# Designing a nanobody against UPF0102 protein HNQ77_003967

The target is UPF0102 protein HNQ77_003967 from Acidobacteriota, or possibly one domain of it.

Target sequence: MLFLSLFESVVECCGKTALRRSAPSSRLPAHLATGQRGERAAFFYLRRNGFVITARGWRSDLARGDLDLVAWEDETICFVEVKTRTTRAVAPAEAAVDEDKQKILMRLARHYLRQLPVENVPVRFDILSVYFEAGKRAEFELFCGAFGWD

Starting nanobody, numbered sequentially: QVQLVESGGGLVQAGGSLRLSCAASGNIYNIDSVGWYRQTPGSQRELVATIEYDDNGTAGNTNYVDSVKGRFTISGDNAKNTVYLQMSSLKPEDTAVYYCNLLRFDPRTSTLYNYWGQGTQVTVSS

Co-folded model of the target and the binder:
């Protein structure tokens, strides 16, 4: 996957270059910069793995919050929640979406799905954990079907 | 499959009321939610109201777009397999074709089914 690997490297370099600007660092706390870096890395990770991304940060007037990434794997629409960490030591990222958050995401997904021009579609909710540990390349763990539509 | 038939549209003067009905027939198990949309010529369909159902088929949460809050009420009648949109204090800007939408989810195949009715015209005159 030479071209996808090159794209991921370019994104990482651009992200590091943007983070080295001294003025924005005081207006963008470290955890927010990590989250933005994580969502960018997740976007290219999914594209590298054959997903077609159709929405980023999607919002609805009828619900609070947003859908981090909406992506198609073949004929399945996947609503991907991105969780970023700088360490694996304290809490596994796959535990990060509680029942209340799941309800918010499902309500948002419901509004997204109603506007699609298809009569039926397999649906999945995924969690993508992104780890930025010091001295390492970004690491990714995709938990397919991490929670269900019930 | 599921068939949706809207009714109750028509011509009404501003300030008036109408009740739209959406009758569902066919394989109407595992209903997730029902919604009303509206569309004017040259525009995309916009959401008006939704009603969500629990696993037992009991109507639960309702949601409304801000422009209709306090004027429109969505409700269901399980005995008739029908969802209603009660519209009050109608304004000329409410003029549109109103569509019923039903989402049904099959947990065995993890597949969401999205059904639309053919629409009913609502015209609000000054």
């Amino acid at each position: 996957m030479l071209f996808l690997s090159l794209f991921e490297s370019v994104v990482e370099c651009c992200g590091k270059t943007a983070l080295r600007r001294s003025a924005p660092s005081s207006r963008l706390p470290a955890h927010l910069a990590t989250g933005q870096r994580g969502e960018r890395a997740a976007f290219f990770y999914l594209r590298r793995n054959g997903f077609v991304i159709t929405a980023r940060g999607w919002r609805s007037d009828l619900a609070r919050g947003d859908l981090d990434l909406v992506a198609w794997e073949d004929e399945t629409i996947c609503f991907v929640e991105v969780k970023t960490r700088t360490t694996r030591a304290v809490a596994p990222a796959e535990a990060a979406v509680d029942e209340d958050k799941q309800k918010i995401l499902m309500r948002l997904a419901r509004h997204y799905l109603r506007q699609l021009p298809v009569e039926n579609v397999p649906v999945r909710f995924d969690i993508l954990s992104v780890y930025f540990e010091a001295g390492k390349r970004a690491e990714f763990e995709l938990f397919c079907g991490a929670f269900g539509w019930d | 499959q599921v068939q949706l038939v809207e009714s109750g549209g028509g011509l009404v003067q501003a300030g008036g009321s109408l009740r739209l009905s959406c009758a569902a027939s066919g394989n109407i198990y595992n209903i997730d939610s029902v919604g009303w949309y509206r569309q004017t010529p040259g525009s995309q369909r916009e959401l008006v109201a939704t009603i969500e159902y629990d696993d037992n088929g009991t109507a639960g949460n309702t949601n409304y777009v801000d422009s209709v809050k306090g004027r429109f009420t969505i409700s269901g009648d399980n005995a008739k397999n029908t969802v209603y949109l009660q519209m009050s204090s109608l304004k000329p800007e409410d003029t549109a074709v109103y569509y019923c939408n039903l989402l049904r989810f099959d947990p065995r195949t993890s597949t969401l089914y999205n059904y639309w009715g053919q629409g009913t015209q609502v015209t609000v005159s000054s």

Every structure here is computed, and every verdict on binding is a prediction from a modelled interface, not a measurement.

## Charges in CDR2 and CDR1

Problem: What does p.Asp55Arg do in the nanobody's CDR2?

Solution: The candidate ranks better and becomes the running best. Asp55 sat near the target's similarly charged Asp150, whereas arginine rests against that residue and hydrogen-bonds to its backbone. Relief of repulsion probably helps. Binder Val65 also gains contact with target Leu62.

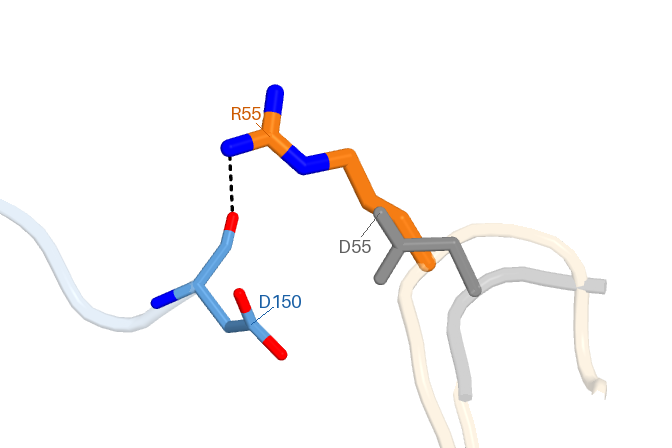
Close-up of p.Asp55Arg beside target Asp150, with the old side chain gray, the new one orange and target residues blue. The close-ups each come from a single predicted structure, whose polar contacts are dashed; the text counts only contacts that most of the models share.

Problem: How does p.Asp32Glu fare in CDR1?

Solution: It ranks far worse and is dropped. Asp32 nestles against target Arg110 and Trp149, forming a salt bridge with the first and a hydrogen bond with the second. Glutamate yields no reliable model of the complex, suggesting that length matters here as well as charge.

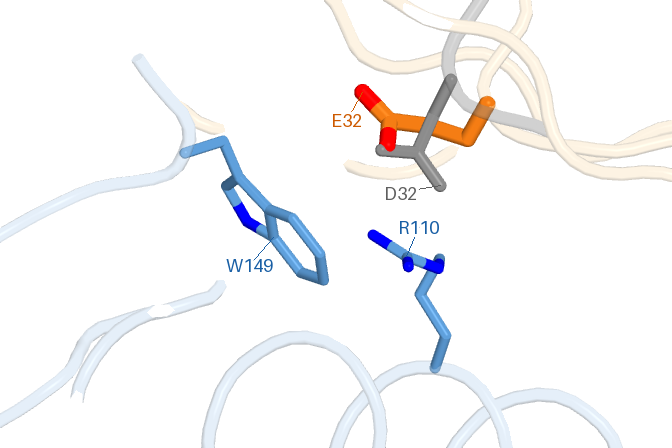
The p.Asp32Glu substitution with target Arg110 and Trp149.

## The target's helix and strand

Problem: What follows from p.Asn114Ser in CDR3?

Solution: It is predicted to be helpful and is kept. Both residues form a main-chain hydrogen bond with target Glu119, so the gain may be indirect. New contacts appear along the target's helix, where binder Asn63 meets Arg107, Trp116 meets Arg114, and Ser33 adds a backbone hydrogen bond with Arg114.

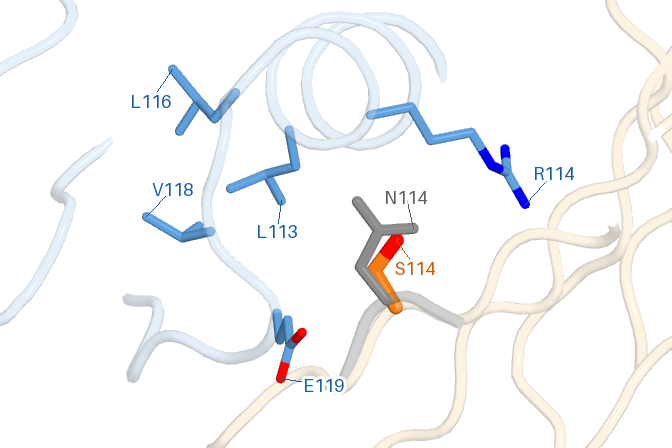
The p.Asn114Ser substitution with target Leu113, Arg114, Leu116, Val118 and Glu119.

Problem: What happens when CDR3 receives both p.Leu103Ser and p.Leu112Ser?

Solution: The pair underperforms badly in silico and is discarded. Leu103 lay against target Arg110 and Arg114, while Leu112 touched Leu113 and Trp149 and bonded through its backbone to Val121. The candidate cannot be placed with confidence. Lost nonpolar surface is a likely cause, though the two effects cannot be separated.

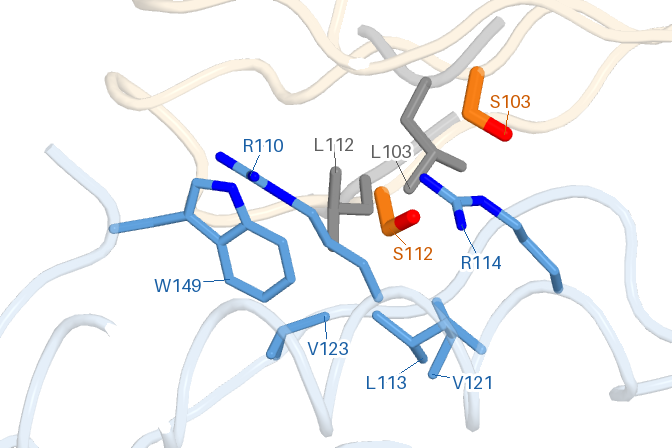
The p.Leu103Ser and p.Leu112Ser substitutions with target Arg110, Leu113, Arg114, Val121, Val123 and Trp149.

Problem: How do p.Asp32Phe in CDR1 and p.Glu52Asp in CDR2 perform together?

Solution: This candidate is expected to be a much weaker binder and is set aside. Phe32 still touches target Arg110 and Trp149 and makes a backbone hydrogen bond with Arg110, but loses aspartate's salt bridge and its bond to Trp149. The shorter Asp52 trades salt bridges with Arg107 and Arg110 for one with Arg114. Nearby contacts reshuffle too. Leaving Arg110 without either acidic partner plausibly hurts.

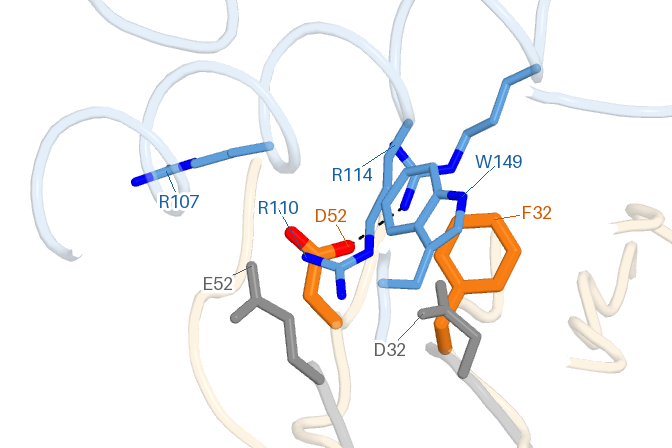
The p.Asp32Phe and p.Glu52Asp substitutions with target Arg107, Arg110, Arg114 and Trp149.

Problem: What is the effect of p.Phe105Tyr in CDR3?

Solution: It is predicted to be harmless but no improvement, so phenylalanine stays. The ring keeps target Trp149 and exchanges Val123 for Asp150 as a neighbour. Either aromatic seems to serve.

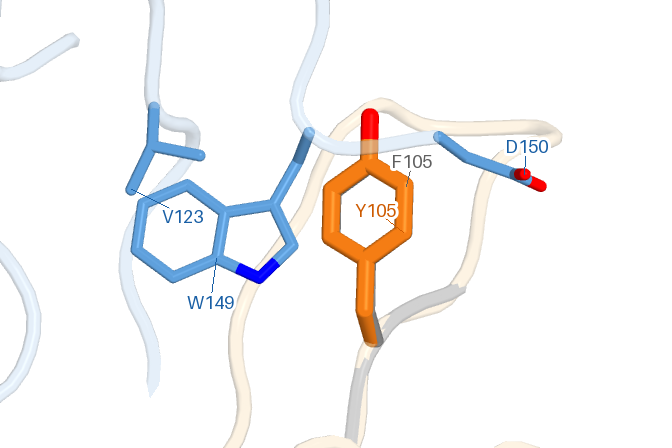
The p.Phe105Tyr substitution with target Val123, Trp149 and Asp150.

Problem: Where does combining p.Tyr29Arg in CDR1 with p.Leu112Ile in CDR3 lead?

Solution: The pair outperforms the running best in silico, and both are carried forward. Neither residue at position 29 touches the target consistently. Ile112 retains leucine's contacts with target Leu113 and Trp149 and its backbone bond to Val121, while adding Val123. Fuller hydrophobic packing may contribute, but neither substitution is tested alone.

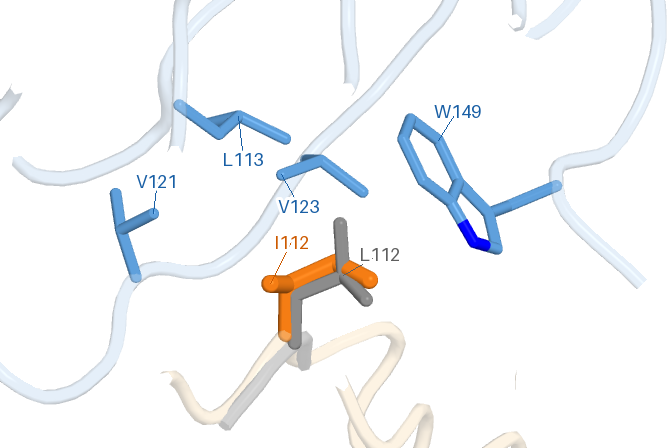
The p.Leu112Ile substitution with target Leu113, Val121, Val123 and Trp149.

## Around the target's Arg110 and Arg114

Problem: How does p.Asn101Asp in CDR3 compare with the running best?

Solution: It ranks worse, so asparagine remains. Asn101 lies against target Arg114 and hydrogen-bonds to it. Aspartate makes a salt bridge instead, and binder Leu47 loses touch with target His111. The bridge may not repay the cost of stripping water from a charged group.

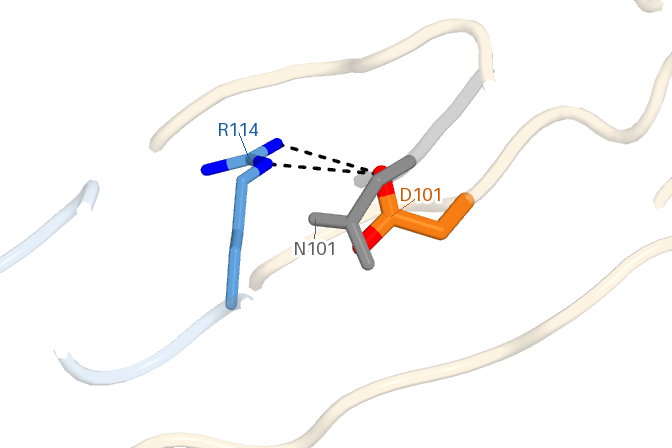
The p.Asn101Asp substitution with target Arg114.

Problem: What comes of p.Gly35Lys in CDR1?

Solution: The prediction is that it is severely damaging, and it is dropped. Gly35 only grazes target Arg114, and lysine leaves the binding arrangement uncertain. A long, positive side chain probably crowds and repels the arginine-rich helix.

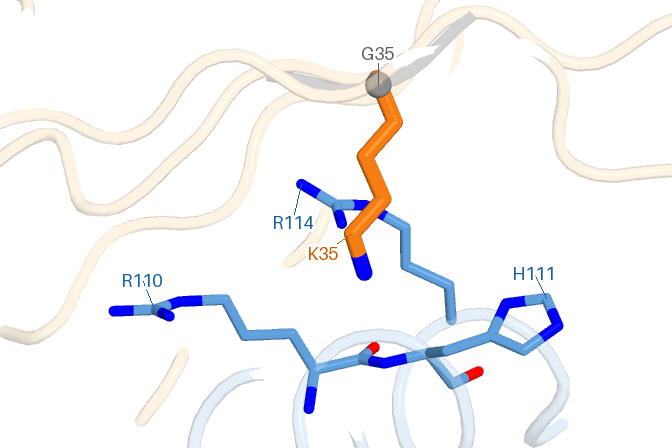
The p.Gly35Lys variant overlaid on the earlier design's pose, with target Arg110, His111 and Arg114.

Problem: What does p.Asp32Phe do on its own in CDR1?

Solution: It ranks far worse, and Asp32 stays. The ring contacts target Arg110 and Trp149 but supplies neither the salt bridge nor the hydrogen bond. Binder Ser33, Tyr37 and Leu47 lose helix contacts, while Thr50 and Asn61 gain some. Given the glutamate result, this site appears to need a short acid.

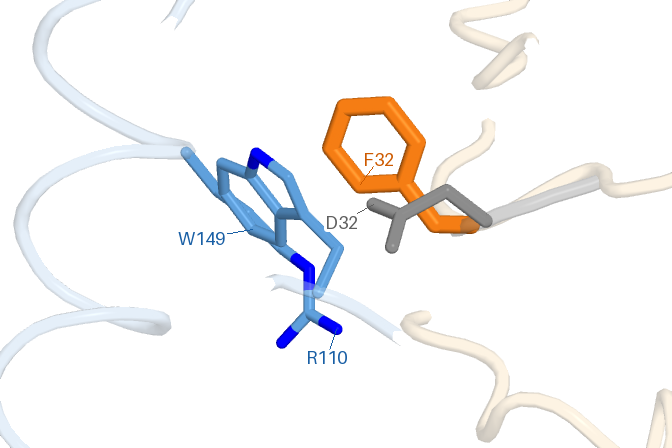
The p.Asp32Phe substitution with target Arg110 and Trp149.

Problem: How does CDR3 respond to p.Leu103Val?

Solution: A much weaker binder is expected, so leucine is retained. No dependable complex emerges with valine. Shorter and branched nearer the backbone, it may fail to reach target Arg110 and Arg114 as leucine does.

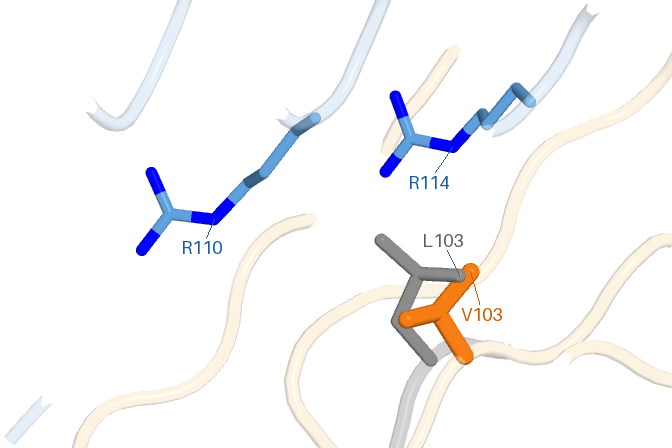
The p.Leu103Val substitution with target Arg110 and Arg114.

Problem: What about p.Leu103Phe at the same position?

Solution: This substitution is predicted to be very harmful and is not kept. The ring holds both target arginines and adds Leu113, but binder Ile112 loses Leu113 and Asn63 loses Arg107. Extra bulk may displace neighbours, so shape seems to matter beyond hydrophobicity.

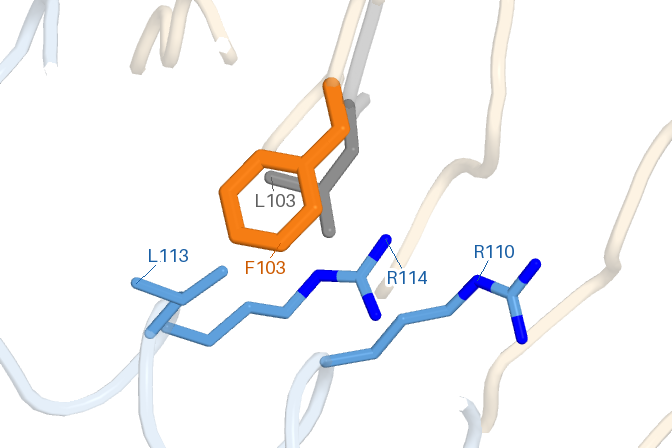
The p.Leu103Phe substitution with target Arg110, Leu113 and Arg114.

## CDR3 and its surroundings

Problem: What does p.Ser110Arg bring to the binder's CDR3?

Solution: It is predicted to be tolerated, ranking about level, and serine stays. The main-chain hydrogen bond to target Val123 persists, and arginine adds a salt bridge to Asp150. The contacts do not explain why that brings no gain.

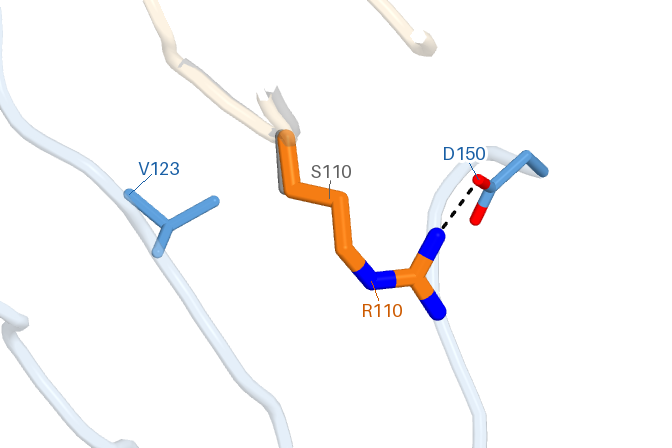
The p.Ser110Arg substitution with target Val123 and Asp150.

Problem: How does p.Asp32Gly in CDR1 fare alongside p.Leu103Tyr in CDR3?

Solution: The candidate underperforms heavily in silico and is discarded. Its placement on the target is unresolved. Glycine removes the acid that engaged target Arg110 and Trp149, while tyrosine puts a large ring where leucine met Arg110 and Arg114. Either could be responsible.

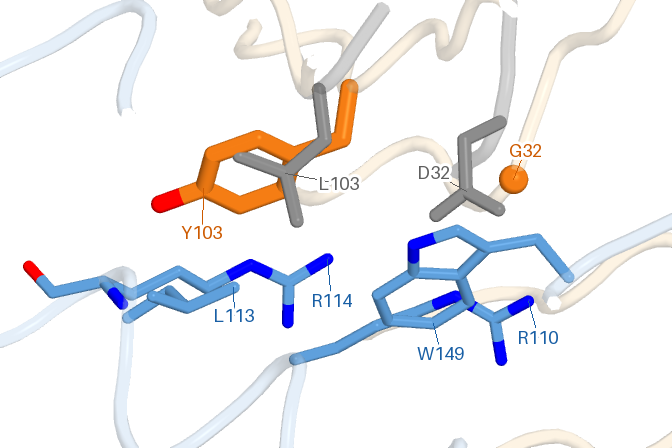
The p.Asp32Gly and p.Leu103Tyr substitutions with target Arg110, Leu113, Arg114 and Trp149.

Problem: What results from p.Ser114Thr in the binder's CDR3?

Solution: It ranks worse, leaving serine in place. The backbone bond to target Glu119 survives, but binder Asn63 loses its hydrogen bond to target Arg107. Since serine also outranks asparagine, small size may be favored, though the local contacts do not show why.

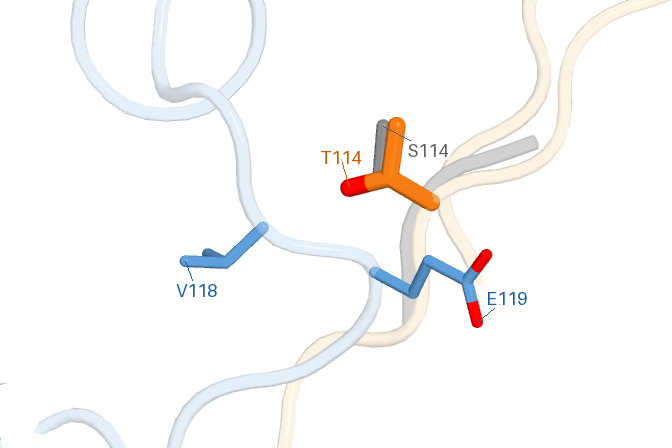
The p.Ser114Thr substitution with target Val118 and Glu119.

## What this target wants

The overall best design carries p.Tyr29Arg, p.Asp55Arg, p.Leu112Ile and p.Asn114Ser. It ranks far better than the start, with a confidently predicted interface.

Its sequence: QVQLVESGGGLVQAGGSLRLSCAASGNIRNIDSVGWYRQTPGSQRELVATIEYDRNGTAGNTNYVDSVKGRFTISGDNAKNTVYLQMSSLKPEDTAVYYCNLLRFDPRTSTIYSYWGQGTQVTVSS

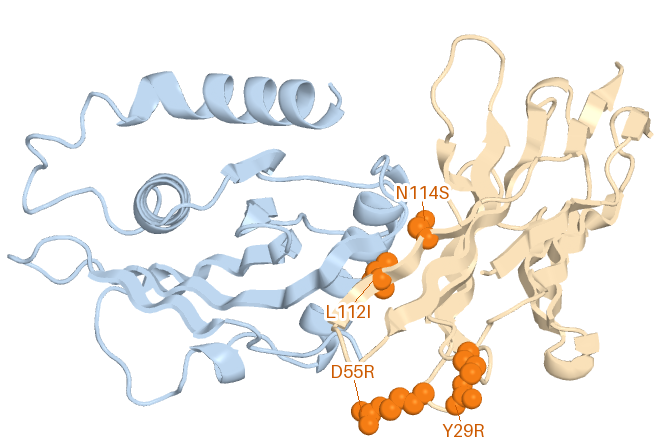
The whole final complex, with the target pale blue, the binder pale orange and side chains that differ from the start as orange spheres.

Against the target's helix, the predictions favor precisely sized side chains: a short acid at binder position 32 for Arg110 and Trp149, neutral Asn101 beside Arg114, and Leu103 against both arginines. Glu52, never changed alone, forms salt bridges with Arg107 and Arg110, while framework residues Tyr37, Leu47, Asn63 and Trp116 extend the contact.

In CDR3, they favor backbone pairing from binder positions 110, 112 and 114 to target Val123, Val121 and Glu119. Position 112 suits a branched hydrophobe, 114 a small serine, and 105 an aromatic against target Trp149. Arginine is preferred to aspartate at binder position 55, although it keeps no steady contact in the final model.

The predictions argue against resizing Asp32 or Leu103, putting lysine at position 35, or assuming that an added salt bridge must help.